Side-chain swaps in an antibody against a cyanobacterial toxin-antitoxin protein

The surface this antibody covered was a stretch of beta strands and the loops and helical residues beside it, where hydrophobic side chains lay among arginines and acidic residues. It belonged to a Cyanophyceae protein, the cytotoxic translational repressor of a toxin-antitoxin stability system. All structures and binding effects here were predicted by computer, and none was measured in a laboratory.

The target: MSLEVRYARSFLIDLKNLEPSAYERVYDFIFTEFTDKWQMRSLPELRRLDNDGIFHRFTLDNYLIGIEIRGEIIKFLRVIPMPDV

The starting antibody Fv: VH: QVQLQQSGPRLVRPSQTLSLTCAISGDSTSSYIPIESWIRQSPSRGLEWLGRTYYLNSWKNDYAVSVKSRITVNPDTSRNQFTLQLNSVTPEDTALYYCARVDIPIYTDSIEYSEYWGQGTLVTVSS VL: QSALTQPASVSGSPGQSITISCTGTSSDIGGYNVVNWYQQHPDKAPKVLLYEVSKRPSGVSSRFSGSKSGNTASLTISGLQAEDQADYHCSSLDDSKRWVFGGGTKLTVL

Structure prediction before any mutation:
Amino acid sequence: MSLEVRYARSFLIDLKNLEPSAYERVYDFIFTEFTDKWQMRSLPELRRLDNDGIFHRFTLDNYLIGIEIRGEIIKFLRVIPMPDV
Amino acid sequence: QVQLQQSGPRLVRPSQTLSLTCAISGDSTSSYIPIESWIRQSPSRGLEWLGRTYYLNSWKNDYAVSVKSRITVNPDTSRNQFTLQLNSVTPEDTALYYCARVDIPIYTDSIEYSEYWGQGTLVTVSS
Amino acid sequence: QSALTQPASVSGSPGQSITISCTGTSSDIGGYNVVNWYQQHPDKAPKVLLYEVSKRPSGVSSRFSGSKSGNTASLTISGLQAEDQADYHCSSLDDSKRWVFGGGTKLTVL
């Protein structure tokens, strides 16, 4: 069963604002590696926010990536470099 | 609305430990990861970031190079607060100390930004 | 001693526009788009005006705008008002992901 991948405008804005090396790493993972080797359980340090299992986050290197899963749709919400204060 | 309320002693003798507490109120469970920090301000150095604490898969701490041998920032989630300890203080540590919190909106498609500061605590280090 | 350089003071008249500069290096302002600006009135905590160079939090007037070019970030205040009289601070992440601040700029509204 394949999931349909969507990207929130907020995610694309975050991605555009990353430094060049971070942009390449995240872009490659999301648009290349993820589609080739996609499995929910293979996402690094995947953590569920709620009991309904809609909102999750995972870590890619030093970046936090937030996702929303509804039915067969996975939507990338945010990518925030850590620490970003 | 989230509010930060500071407490702690205002006079500390040299070589002692400065300890400050930042209590958080108005917090709601949400789509955020809080990052909790301490910043100080003096006429000679202006604003100076000291360090932060946050939780991902474990508690993380990052400290400014200038104080990292003497500083500890501890969360206390059961009391909804976090603390600063600065060991072996000297008169150069005299400053107005602030706590601050930034909420990382990771579980939302909103780009809203939330940053909160405490009221400040003037700490004097003298004998 | 501040990691980022700001002018010590600037002044303007009501209705004018003013710009406050914040100069760093390629290891902070020049290397990242993570520059914040803070307004601080006397005896008050700093308040964030801008984050990530040019973004405004909810509730901050559109009279405040930000930009950066090379190693210099700029805060512009248009339509200057008496209540804008305050200290202004810039900050940036550095290569070690630590925050560094400018020395602050005192704005006087004449």

Numbering runs sequentially along each chain. Antibody residues carry a VH or VL label, and unlabelled residues are the target's. At the start, CDR-H3 lay across the strands, CDR-H2 reached Glu45, Arg47 and Arg57, and CDR-L3 met the target's tail. Each step was built on the best design so far and compared with it.

The first step, VH S30N in CDR-H1, ranked better and was kept. Serine had only grazed Leu49, whereas asparagine rested against it, so the extra reach probably helped. VH Ile35 lost its contact with Val85.

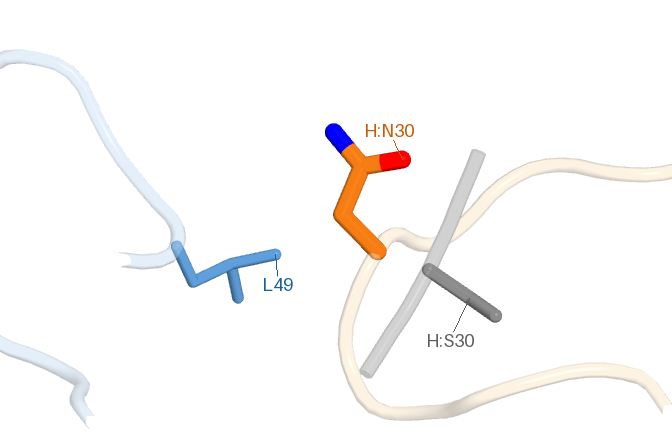
VH S30N beside Leu49, with the old side chain gray, the new one orange and the target blue. Only one of the repeated predictions is pictured each time, with dashes for its possible hydrogen bonds; the description keeps to bonds found in a majority of the models.

With VH S31L/N57D, predicted binding was stronger, and both swaps were carried forward. In CDR-H1, leucine reached Phe55, where serine had lacked a steady partner. In CDR-H2, aspartate replaced a hydrogen bond to Arg47 with salt bridges to Arg47 and Arg57. Either the hydrophobic contact or the charge pairing could explain the gain.

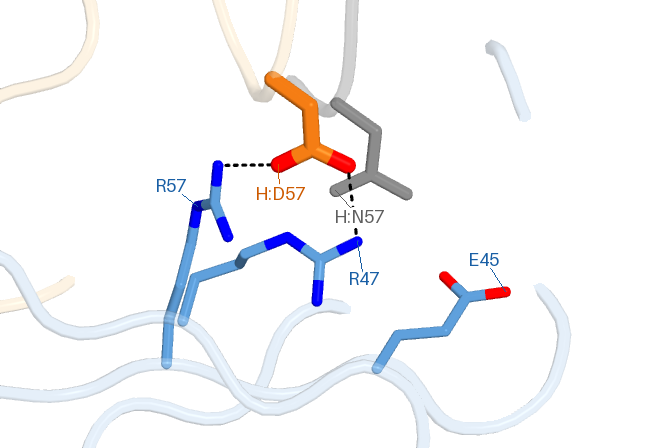
VH N57D with the target's Glu45, Arg47 and Arg57.

VH T108L/D109V with VL K97W ranked far worse and was dropped. In CDR-H3, VH Thr108 had been peripheral, but VH Asp109 had formed a salt bridge with Lys75, which valine cannot do. VL Lys97 in CDR-L3 had leaned on Pro83. The variant could not be placed reliably on the target, leaving the cause uncertain.

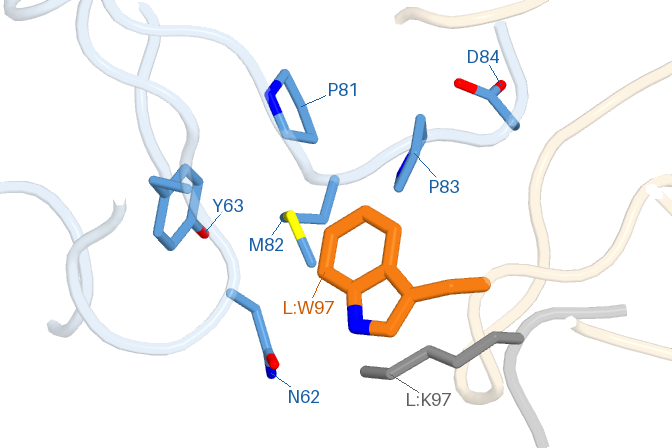
VL K97W near the target's Pro81, Met82, Pro83 and Asp84.

VL V34S in CDR-L1 was predicted to be neutral and was not adopted. It traded packing against Pro81 for a hydrogen bond to Asp84, apparently an even exchange.

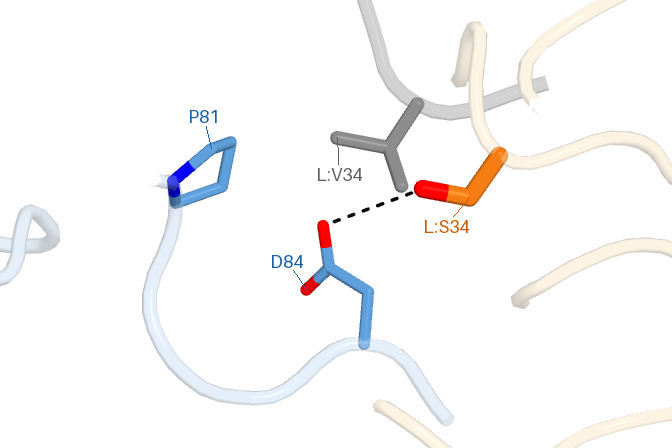
VL V34S with the target's Pro81 and Asp84.

Combining VH Y107M with VL N33Q/V34L made predicted binding much weaker, and the swaps were discarded. The CDR-H3 tyrosine had nestled among Leu49, Phe55, His56 and Arg57. In CDR-L1, VL Asn33 had hydrogen-bonded to the Asn17 backbone and VL Val34 had touched Pro81. No dependable model of the complex emerged to show which change mattered.

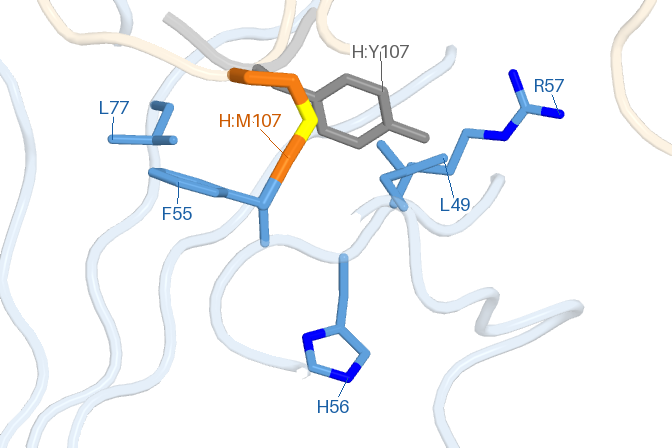
VH Y107M among the target's Leu49, Phe55, His56 and Arg57.

VH D57Y/D109E with VL G31R was predicted to be beneficial and became the best design so far. Glutamate retained the Lys75 salt bridge and a backbone hydrogen bond to Ser10, and its longer side chain added packing against Ala8 and Leu77, though near the like-charged Glu68. Tyrosine gave up the arginine salt bridges to lie against Glu45, while the new CDR-L1 arginine found no lasting partner. The added packing may have helped, but no swap was isolated.

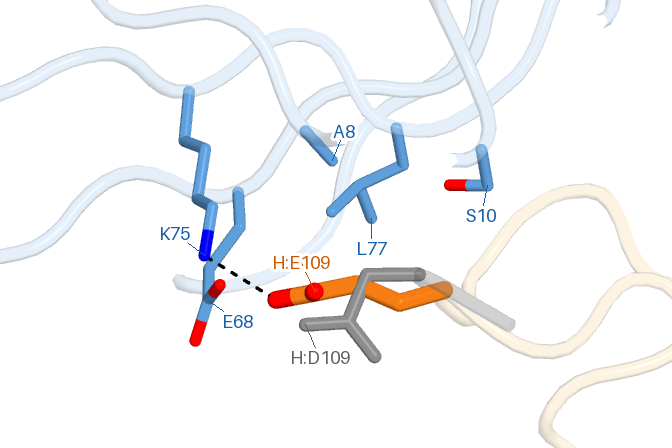
VH D109E with the target's Ala8, Ser10, Glu68, Lys75 and Leu77.

VH Y107F on its own ranked far worse, so tyrosine stayed. Phenylalanine kept the ring's neighbours and also touched Gly66, but the hydrogen bond to Arg57 disappeared, as did the one from VH Glu109 to Ser10. Since only a hydroxyl was removed, that group probably helped anchor the loop.

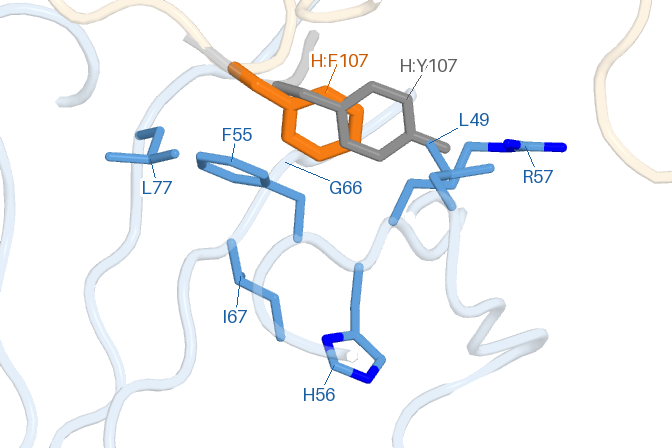
VH Y107F with the target's Phe55, His56, Arg57 and Gly66.

VH Y107W with VL L93V was predicted to be strongly deleterious and was set aside. Tryptophan extended to Gly66 and Leu77 and hydrogen-bonded to the His56 backbone instead of Arg57. In CDR-L3, valine lost leucine's contact with Asp84 and merely brushed Pro83. A larger ring may be no substitute for the Arg57 bond, although the VL swap could share the blame.

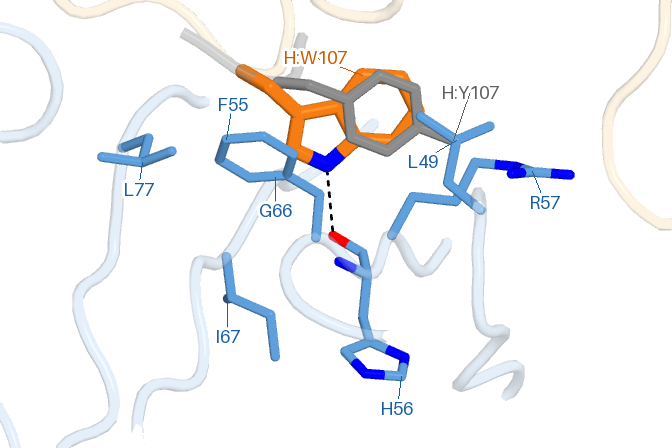
VH Y107W with the target's His56, Arg57, Gly66 and Leu77.

For VH I35P/E109D, predicted binding was much weaker, and neither swap was kept. VH Ile35 in CDR-H1 had scarcely reached Pro83, and the variant had no trustworthy placement. Shortening the glutamate may have cost its packing, but aspartate had been tolerated earlier, which suggests that proline disturbed the backbone.

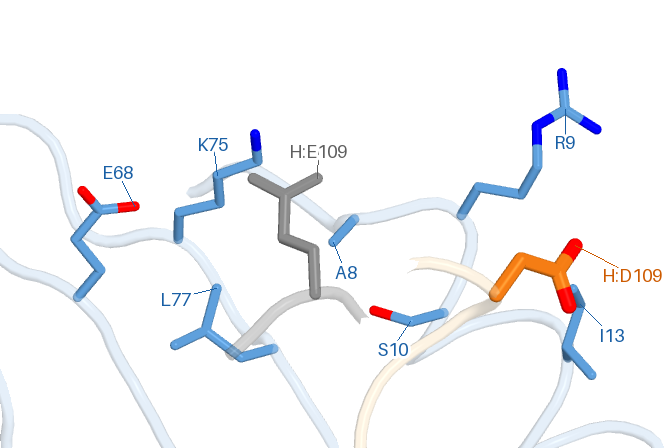
VH E109D, overlaid on the earlier design's pose, near Ala8, Ser10, Lys75 and Leu77.

The next step, VH Y57N/Y107F, ranked far worse and was rejected. Asparagine exchanged packing against Glu45 for a hydrogen bond to Arg57, while phenylalanine again lost tyrosine's bond to that arginine. A bond from CDR-H2 seemingly could not replace the one from CDR-H3.

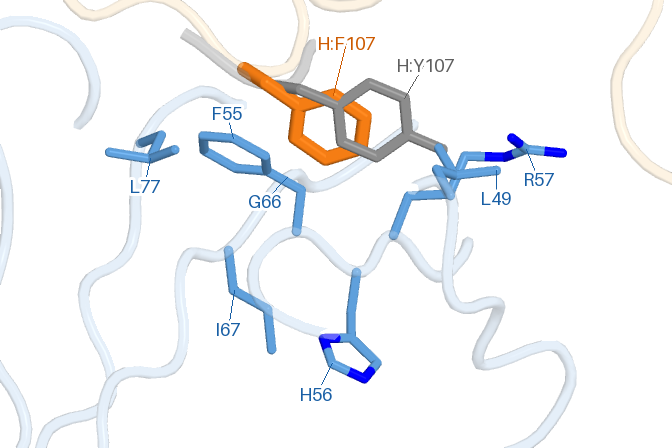
VH Y107F with the target's Leu49, Phe55, Arg57 and Leu77.

VH I33L/E36W in CDR-H1 was predicted to be highly deleterious and went no further. Leucine lay against Arg57 as isoleucine had, and neither residue at VH position 36 steadily touched the target, so the direct contacts did not explain the drop. The bulky tryptophan may have disturbed the antibody itself, since VH Asn30 left Leu49 and VH Ile111 left Ser10.

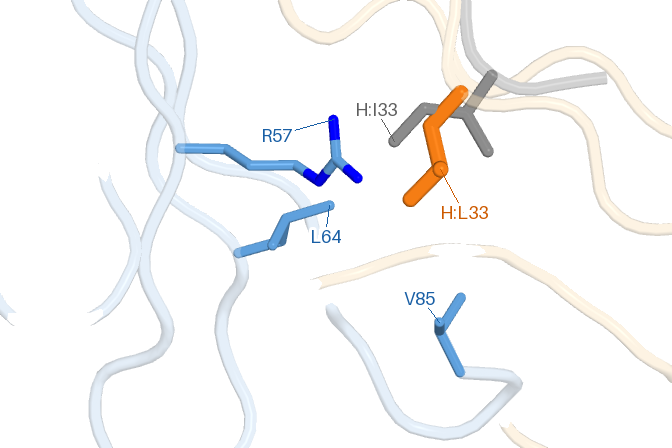
VH I33L with the target's Arg57, Leu64 and Val85.

VH Y57R with VL V34S gave stronger predicted binding, and both swaps were kept. Arginine preserved the packing against Glu45 and added a salt bridge to it, although VH Asn30 slipped off Leu49. VL position 34 had no steady contact before or after. Its swap had been neutral in an earlier design, making the new charge pair the likelier contributor.

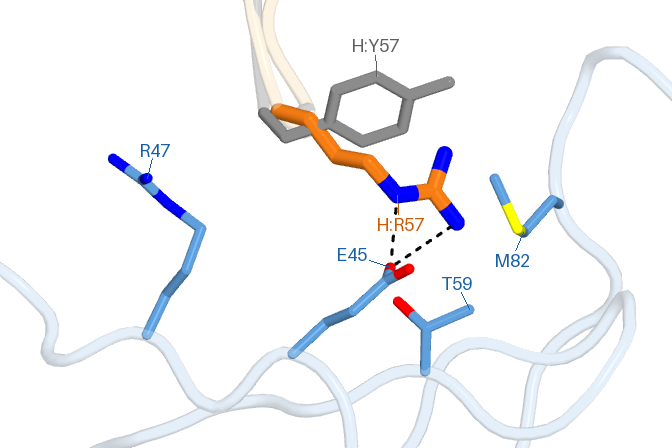
VH Y57R with the target's Glu45, Arg47, Thr59 and Met82.

VH Y107F/S110Q in CDR-H3 ranked far worse and was dropped. Tyrosine's hydrogen bond to Arg57 and serine's backbone bond to Arg78 both vanished. The antibody shifted, parting VH Pro105 from Ile80 and VH Ile106 from Arg78. Phenylalanine alone had already been costly, so glutamine's share was unclear.

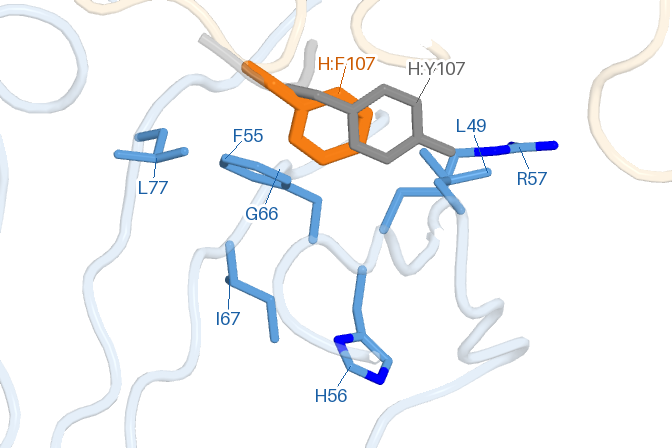
VH Y107F with the target's Leu49, His56, Arg57 and Gly66.

The charge reversal VH R57D left predicted binding about the same, so arginine stayed. Aspartate sat near the like-charged Glu45 but formed salt bridges with the target's Arg47 and Arg57. This mixed patch seemed to offer a partner for either charge.

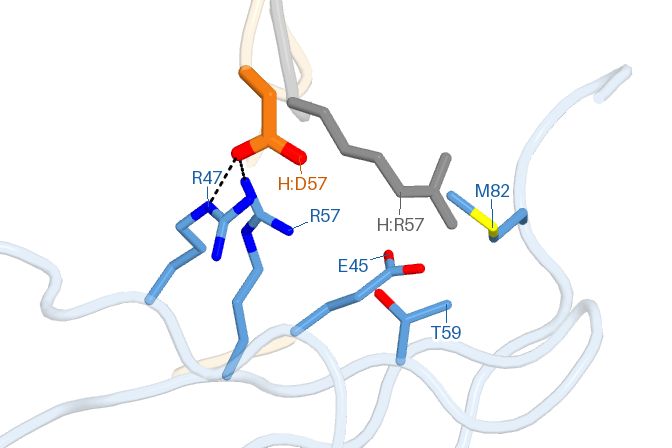
VH R57D with the target's Glu45, Arg47 and Arg57.

VH L31I/Y107L/I111T was predicted to be strongly deleterious and was not kept. Isoleucine held Phe55 and added Leu49, but the leucine replacing tyrosine lost Phe55, His56 and Arg57, and threonine in CDR-H3 let go of Ser10. The antibody moved and lost packing against Ile80, suggesting that the smaller side chains unseated CDR-H3.

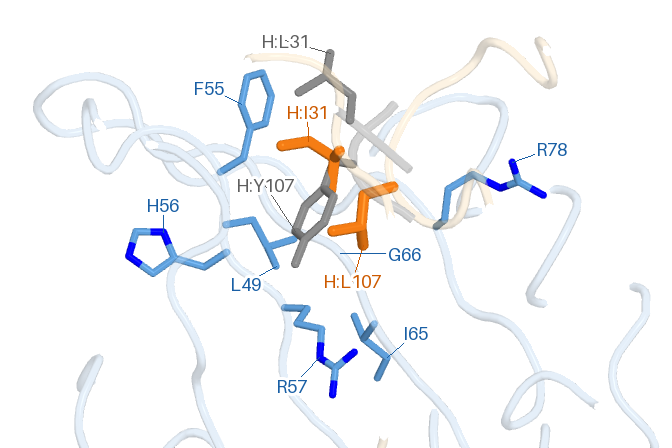
VH L31I/Y107L with the target's Leu49, Phe55, Arg57 and Gly66.

With VH I33Q/K60H/I111D, predicted binding was much weaker, and the best design so far stood. Glutamine hydrogen-bonded to Arg57 and touched Leu64 and Met82, aspartate traded Ser10 for a salt bridge with Arg78, and VH position 60 in CDR-H2 remained without a steady partner. Meanwhile CDR-H3 lost packing contacts with Leu49, Arg78 and Ile80, which perhaps outweighed the new polar bonds.

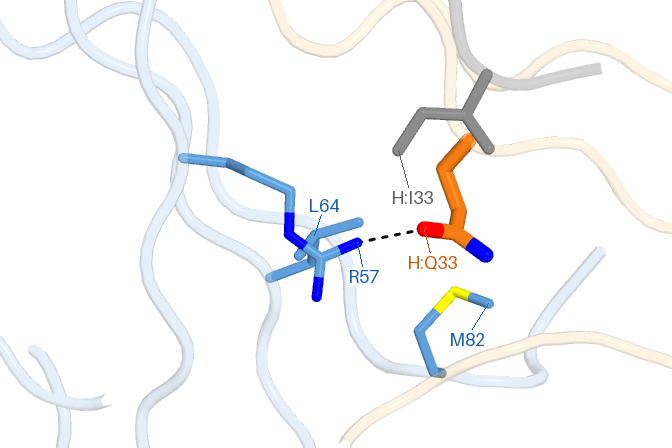
VH I33Q with the target's Arg57, Leu64 and Met82.

VH L31T/I106D ranked far worse and was discarded. VH Leu31 had covered Phe55, and VH Ile106 in CDR-H3 had fitted among Arg57, Leu64, Ile65, Gly66, Arg78 and Ile80. Burying a charge in that largely hydrophobic site would probably be costly, but the modelled complex was too uncertain to confirm this.

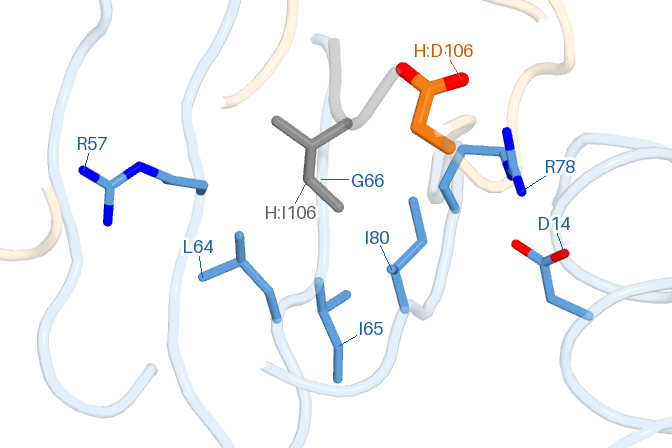
VH I106D, overlaid on the earlier design's pose, near Leu64, Ile65, Gly66 and Ile80.

VH L31P/I111T made predicted binding much weaker and was also left behind. Proline touched Leu49 instead of Phe55, and threonine lost Ser10. VH Tyr107, though unchanged, lost its hydrogen bond to Arg57, so that bond may depend on support from the surrounding loops.

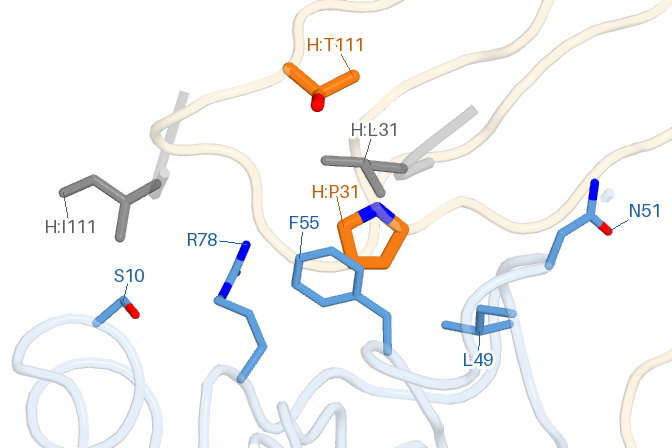
VH L31P/I111T with the target's Ser10, Leu49, Phe55 and Arg78.

The best design overall came from the twelfth step and ranked far better than the start, with a confidently predicted interface. It carried VH S30N/S31L/N57R/D109E and VL G31R/V34S.

Its sequence: VH: QVQLQQSGPRLVRPSQTLSLTCAISGDSTNLYIPIESWIRQSPSRGLEWLGRTYYLRSWKNDYAVSVKSRITVNPDTSRNQFTLQLNSVTPEDTALYYCARVDIPIYTESIEYSEYWGQGTLVTVSS VL: QSALTQPASVSGSPGQSITISCTGTSSDIGRYNSVNWYQQHPDKAPKVLLYEVSKRPSGVSSRFSGSKSGNTASLTISGLQAEDQADYHCSSLDDSKRWVFGGGTKLTVL

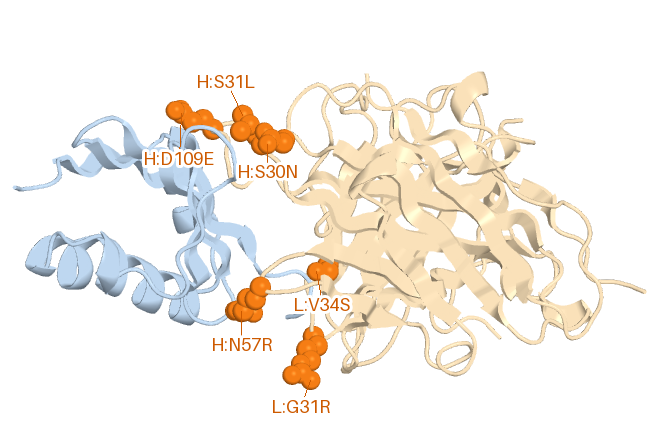
The final complex, with the target pale blue, the antibody pale orange and the side chains that differ from the start as orange spheres.

The predictions favored a binder whose CDR-H3 lay closely on the target's strands. The clearest preference was for tyrosine at VH 107, with its ring among Leu49, Phe55 and His56 and a hydrogen bond to Arg57. Evidence from combined swaps also pointed to hydrophobic side chains at VH 31, 106 and 111, and to an acid at VH 109 facing Lys75, with glutamate reaching Ala8 and Leu77 as well. Asparagine was preferred to serine at VH 30, though its contact did not persist, and VH 57 accepted either arginine or aspartate.

The predictions argued against replacing VH Tyr107, even with another aromatic residue. Less certainly, they disfavored acids in place of the CDR-H3 isoleucines, and proline or tryptophan at the CDR-H1 positions where they were tried. New contacts were not enough when the packing and hydrogen bonds of CDR-H3 gave way.